The target is a superoxide dismutase family protein from Traorella, possibly a single domain of it, and the binder is a 71-residue minibinder.

Target sequence: MKINKKADAVCMLQGSREYRNLRAVCMLHQTNEGVLIRMNVRGFPIPNRIRCNQPIVAFHIHEGKSCTGNSRNPFADAKGHYNPNNCSHPYHAGDLGNLFINRNGSAFMSMLNDRFTVEEVLGRVMILHQDLDDFKTQPSGNSGEMIACGVIRAFTNNRPQPYSQNK

Starting binder: MEFKNFKVYKNDGSSYQGYLEYDDEPIFIFLDEKGKTWVLYDGKEYDFKVKDIKNVKKTFKKIIKKVIKKQ

Predicted structure:
Amino acid sequence: MKINKKADAVCMLQGSREYRNLRAVCMLHQTNEGVLIRMNVRGFPIPNRIRCNQPIVAFHIHEGKSCTGNSRNPFADAKGHYNPNNCSHPYHAGDLGNLFINRNGSAFMSMLNDRFTVEEVLGRVMILHQDLDDFKTQPSGNSGEMIACGVIRAFTNNRPQPYSQNK
Amino acid sequence: MEFKNFKVYKNDGSSYQGYLEYDDEPIFIFLDEKGKTWVLYDGKEYDFKVKDIKNVKKTFKKIIKKVIKKQ
Repeated sequence: MKINKKADAVCMLQGSREYRNLRAVCMLHQTNEGVLIRMNVRGFPIPNRIRCNQPIVAFHIHEGKSCTGNSRNPFADAKGHYNPNNCSHPYHAGDLGNLFINRNGSAFMSMLNDRFTVEEVLGRVMILHQDLDDFKTQPSGNSGEMIACGVIRAFTNNRPQPYSQNK
Repeated sequence: MEFKNFKVYKNDGSSYQGYLEYDDEPIFIFLDEKGKTWVLYDGKEYDFKVKDIKNVKKTFKKIIKKVIKKQ
């Protein structure tokens, strides 16, 4: 597998009001063998005392195209998991599993996944959840509240050419 | 310095995100209302605190120049 240094798309996630320090960057690289996903998380809240509670949290692509919502659910417009083939959880194309949060509030994860293309998911949103994806419970793996969201955007090396602005 | 695809986004009332390209590498910036920043560039992370956040785009350019010089 050949990996281009440049991402084909990026997603910058920001935590809700309750997760103000939670931030993430996901880079997506389209390859001939699938999409290489590289996820970087920082600022995840850590329990005061770690024993059997170091966070493991769900990460999904949702079908919605906005990180907006309402007072009860700040990311309600994310809607359900991205599911072009009308499957049950955990077989949605957007079902990406879990992130393991380190004691310093960071996470790093990489995977190759051929269940979607970068082009398919442009404009859709990525969601971090409060709890882990159990890979079983419908419709979302019992992963809890949506706590961070970002829109997947194409990454380009060139400034968009302005129409009729050539001087 | 030439920056490509420089974009700034405002989050819920109090923080900003930015991204751009320099020398074919993406740079990702988060900036909160207190001037605290997180920058991801070339596989490295940088933390700054900046004093002036009234002109966010100008502030992002200052942060980026610092990050590039630390390379």

The site spans several target strands and their neighbouring loops. V10, M12, V25, M27 and F155 offer a hydrophobic surface, accompanied by the positively charged K5, K6, R20, R23, R42 and R153. Every structure and outcome here is a computed prediction, untested by experiment.

In what follows, mutations always refer to the binder. Each step is compared with the working design, the best one so far, and its mutations are dropped unless it improves on that design.

Step 1 combines L20Y, F28P and D47G, and predicted affinity falls. The binder's F28 had covered target V10, M12, V25 and M27, while its D47 formed a salt bridge with target R42. The variant cannot be placed reliably. Proline lacks the backbone NH used in strand pairing and glycine cannot keep the bridge, so either may contribute.

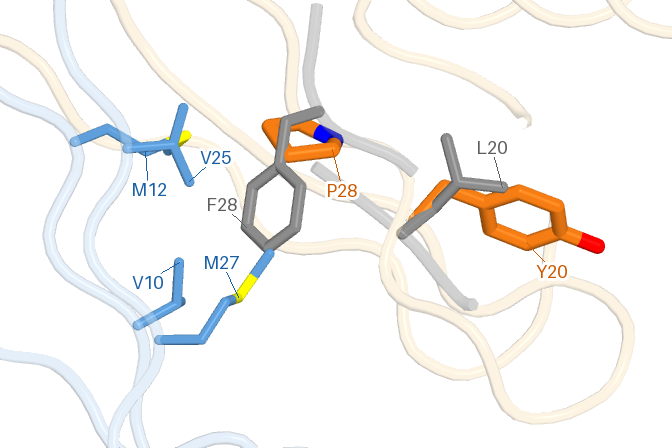
F28P and L20Y with target V10, M12, V25 and M27; in close-ups, old side chains are gray, new ones orange and target residues blue. Throughout, dashed lines are the polar contacts of just the one model drawn; the text counts only contacts that most of the models share.

Step 2 tries Y19R, E21I and P26S. Predicted affinity falls sharply. All three original residues touched target F155, with Y19 also reaching target M12 and E21 pairing with target K6. No dependable pose emerges, perhaps because charged and polar side chains now face a greasy patch.

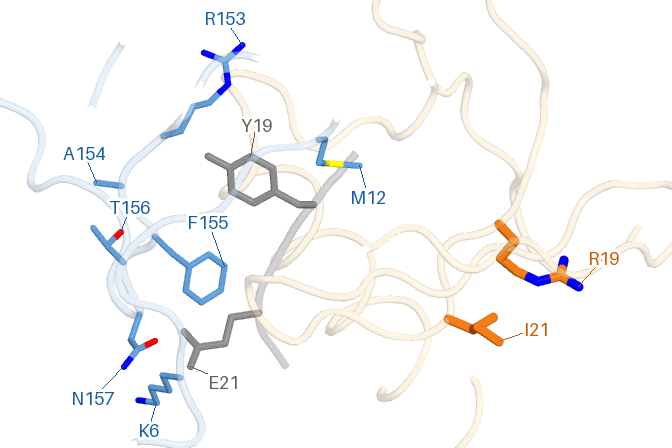
Y19R and E21I, laid onto the earlier pose, with target K6, M12 and F155.

With Y19F, L20Q and D24V, step 3 lowers predicted affinity. The binder keeps a ring at 19 but loses its hydroxyl, and valine cannot replace D24's salt bridge to target K6. The pose is uncertain, leaving the cause open.

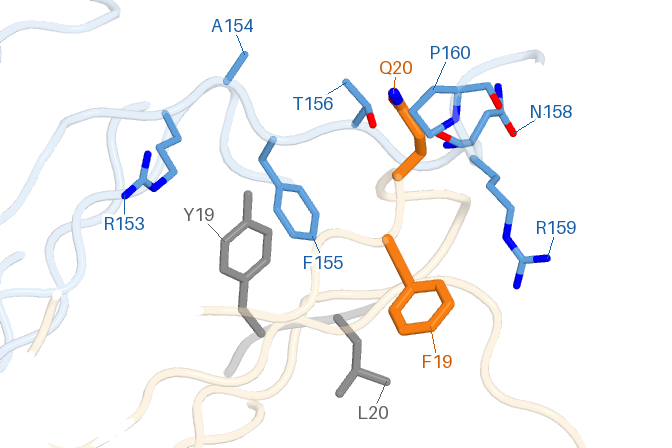
Y19F and L20Q, laid onto the earlier pose, with target R153, A154 and F155.

Step 4 makes D12A, E21V and L40V, and predicted affinity drops. Binder D12 had no lasting contact, but E21 met target K6 and F155, and L40 lay against target V25 and N40. The shorter valines may not reach as far, though there is no trustworthy pose to check.

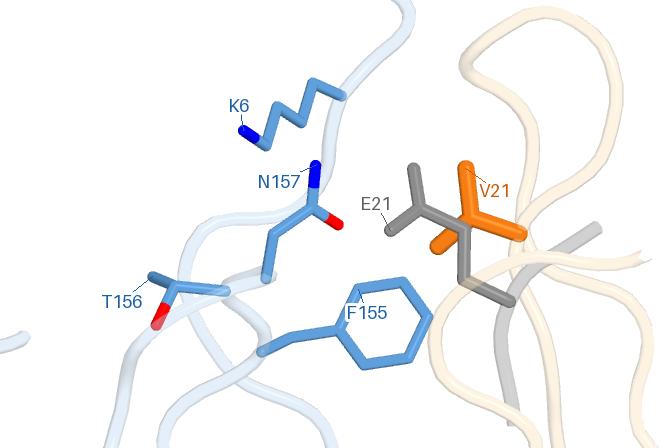
E21V with target K6 and F155.

Step 5 brings in N11L, E21L and F28A. Predicted affinity rises sharply. Binder L11 still touches target Q14 without the old hydrogen bond, and L21 keeps the contact with target F155 while giving up the salt bridge to K6. A28 touches only target M12 and V25, yet the binder shifts so that its P26 reaches target M27 and its F30 reaches target A24. Removing a bulky ring may let the surfaces settle together, although no mutation is tested alone. All three enter the working design.

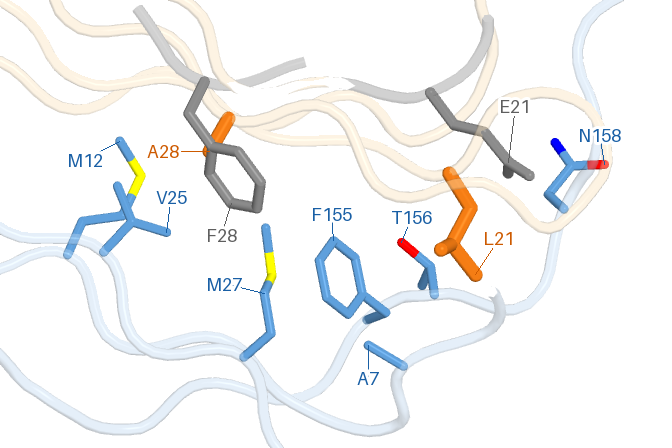
F28A and E21L with target M12, V25, M27 and F155.

After L20M, Y22T and F30Y in step 6, predicted affinity is essentially unchanged. Binder Y30 stays against target M12, R23 and V25 and adds hydrogen bonds to the backbone of target L13 and A24. Binder positions 20 and 22 still contribute little contact. New hydrogen bonds need not pay off, since polar groups must shed water to form them. The working design keeps F30.

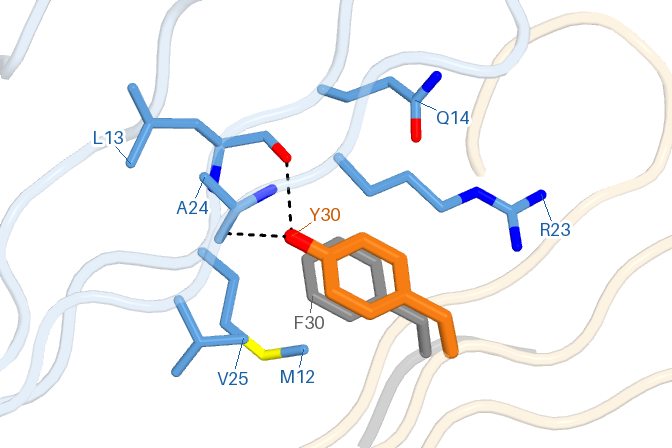
F30Y with target M12, L13, R23, A24 and V25.

Step 7 introduces Y19L, L40I and G43F, and predicted affinity falls steeply. In the working design, Y19 spans target V10, M12, R153 and F155, a spread that leucine may be too small to cover. Binder L40 touched target N40, and G43 had no regular partner. With the variant's placement unresolved, any of the three could be responsible.

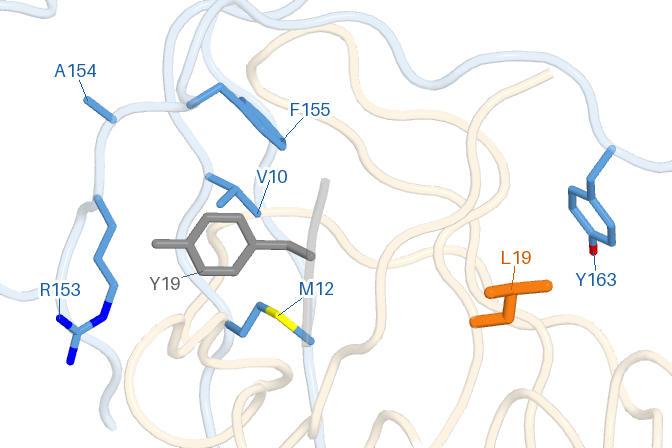
Y19L, laid onto the earlier pose, with target V10, M12, R153 and F155.

Step 8 pairs S15N with G43E, giving a large fall in predicted affinity. Neither original residue held a steady contact, and no reliable pose results, so contacts do not explain this. One possibility is that the binder's loop needs the backbone freedom of glycine at 43.

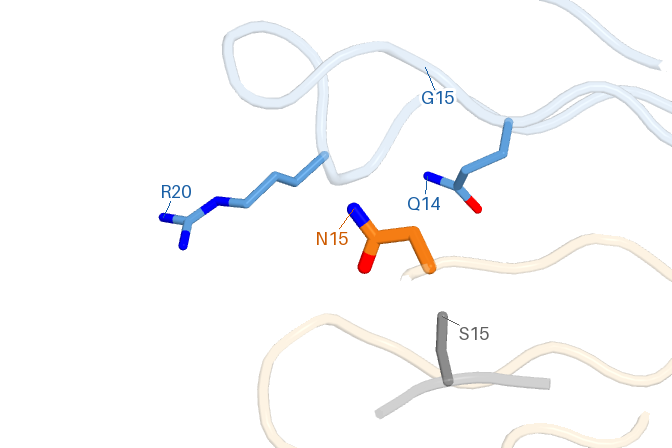
S15N, laid onto the earlier pose, with target Q14, G15 and R20.

K4D, G18N and L21F make up step 9. Predicted affinity drops heavily. Binder D4 has no stable partner and N18 now rests on target M12, but F21 only grazes target F155, where leucine sat snugly. The pose shifts, and binder W38 loses target N40. Extra bulk at 18 or 21 may disturb the fit.

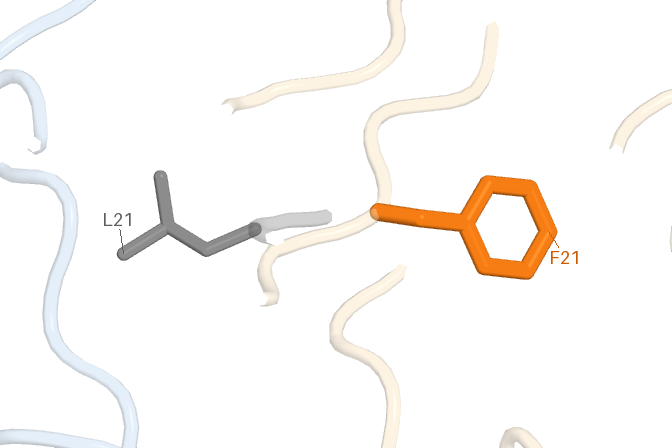
L21F, with the old binder laid onto the new pose and no target residue close enough to draw.

Step 10 tests A28E and I68E, and predicted affinity is far lower. Binder A28 faced target M12 and V25, a costly place to bury a charge. I68, in the binder's helix, made no steady target contact, but replacing it could unsettle the fold. The pose is too uncertain to distinguish these explanations.

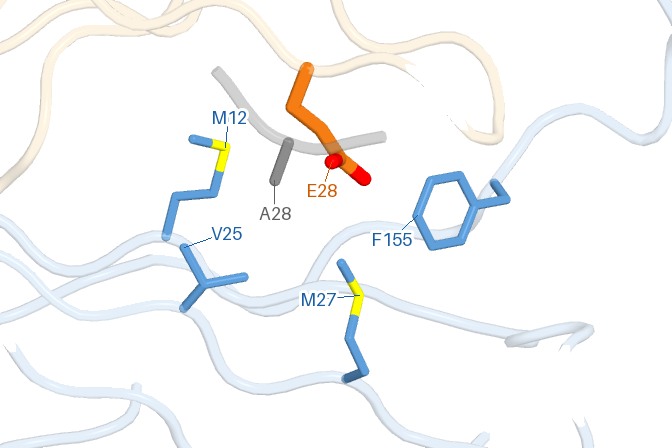
A28E, laid onto the earlier pose, with target M12, V25 and M27.

In step 11, L20I and L40I send predicted affinity sharply down. Binder position 20 still just brushes target F155. As the pose shifts, I40 adds target V25 to its contact with N40, and binder W38 gains target V41. These gains do not account for the fall, a reminder that more contact need not mean a better fit.

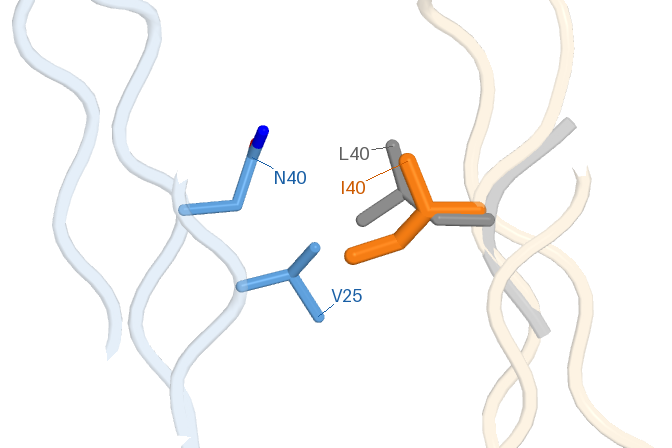
L40I with target V25 and N40.

Step 12 combines E2R and L20Q, and predicted affinity declines. Binder position 2 loses a faint touch on target P160, Q20 remains marginal to target F155, and the pose moves. Such small contact changes offer no clear explanation.

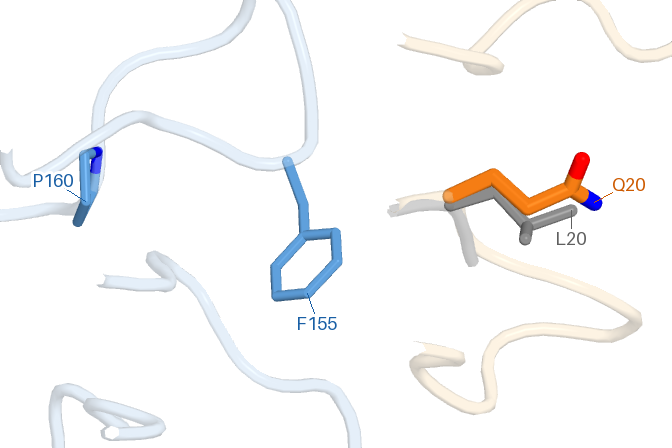
L20Q with target F155 and P160.

Step 13 makes D12K, Q17A and E45D. Predicted affinity rises. Where binder D12 had no lasting partner, K12 hydrogen-bonds through its backbone to target Q14 and also bonds to the backbone of target C67. A17 still touches target M12 but loses glutamine's hydrogen bond there, and D45 does not hold E45's salt bridge to target R42 in this shifted pose. The new bonds at 12 plausibly outweigh those losses, and all three mutations are carried forward.

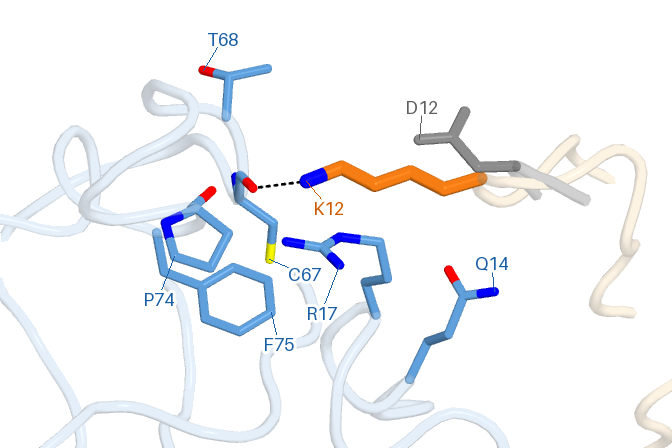
D12K with target Q14 and C67.

With Y19I and L40W in step 14, predicted affinity plunges. Binder Y19 had contacted target V10, M12, R153 and F155 and hydrogen-bonded to the backbone of A154. Isoleucine offers neither ring nor hydroxyl, while tryptophan may crowd the space binder L40 filled beside target V25 and N40. No convincing pose is found.

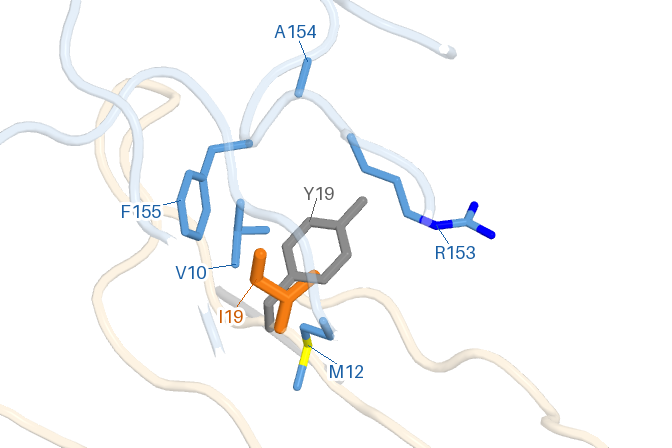
Y19I, laid onto the earlier pose, with target V10, M12, R153, A154 and F155.

Step 15 tries Y9R, G18H and E25W, and predicted affinity falls a long way. Binder Y9 lay against target R153, so arginine now puts two positive charges close together. H18 only skims target M12, and W25 loses a faint contact with target K5. In the shifted pose, binder F30 gains target Q14, but K12 loses both hydrogen bonds and A17 leaves target M12. Repulsion is a likely contributor.

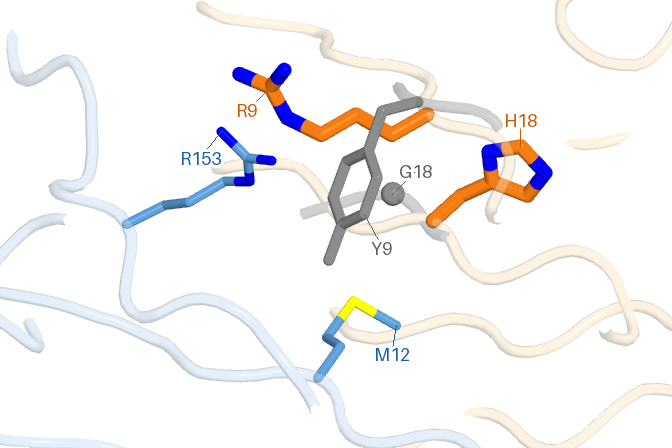
Y9R and G18H with target M12 and R153.

Step 16 pairs Y9E with S14D, and predicted affinity goes up. Binder E9 keeps the contact with target R153 and adds a salt bridge, although Y19 loses touch with target M12. Binder position 14 has no steady contact before or after. Together with step 15, this suggests that charge matching at 9 matters, though neither step isolates it. Both mutations join the working design.

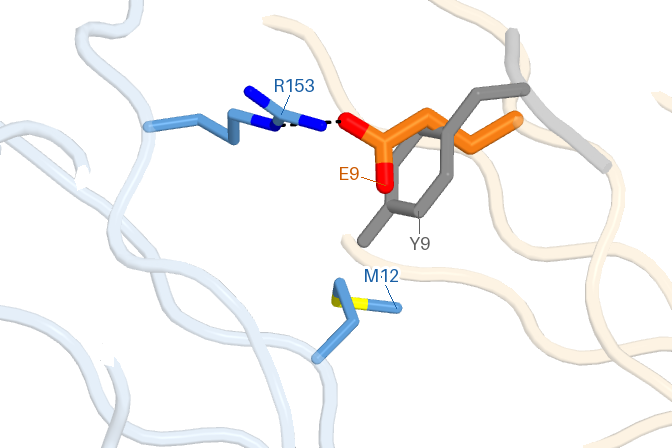
Y9E with target M12 and R153.

Step 17 applies S15N and G43E to this newer design. Predicted affinity falls sharply. Binder S15 lightly touched target Q14 and R23, whereas N15 brushes only Q14. E43 forms a salt bridge with target R38, but the binder adopts a different pose, so the bridge is not simply an addition to the existing interface.

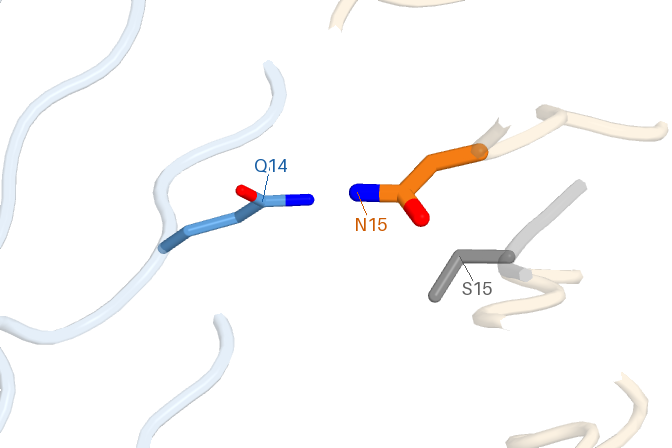
S15N with target Q14, the old binder laid onto the new pose.

The best design overall comes from step 16, with predicted affinity far above the start. It carries Y9E, N11L, D12K, S14D, Q17A, E21L, F28A and E45D.

Final binder: MEFKNFKVEKLKGDSYAGYLLYDDEPIAIFLDEKGKTWVLYDGKDYDFKVKDIKNVKKTFKKIIKKVIKKQ

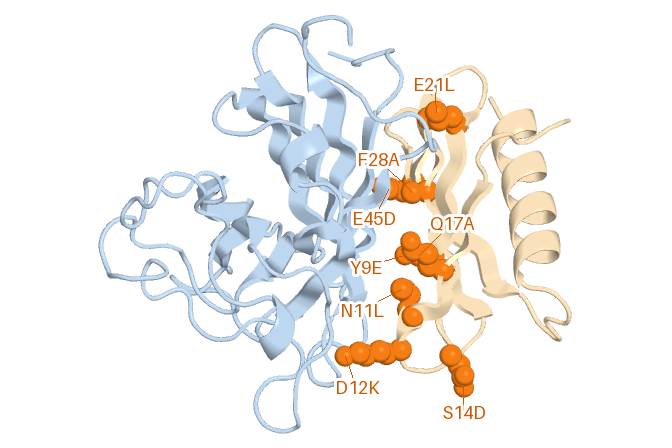
The final complex, with the target pale blue, the binder pale orange and side chains that differ from the start as orange spheres.

For this target, the predictions favor a closely fitted hydrophobic centre, with the caveat that mutations were always tested in groups. On the binder, that means tyrosine at 19 against target V10, R153 and F155, leucine at 21 and proline at 26 beside F155, and small alanines at 17 and 28 over M12. Binder F30 and W38 supply rings along target R23 to V25, with tyrosine apparently tolerated at 30, and L40 covers target V25 and N40.

Around that centre, the predictions favor acids facing target arginines: binder E9 with R153, E33 with R20, and D45 and D47 with R42, the bridge at 45 being present in the final model. Binder L11 and K12 hold target Q14, and K12 also reaches the backbone of target C67. They argue against a positive charge at binder position 9, a charge or proline at 28, extra bulk at 18 or 21, and replacing Y19, L40 or G43.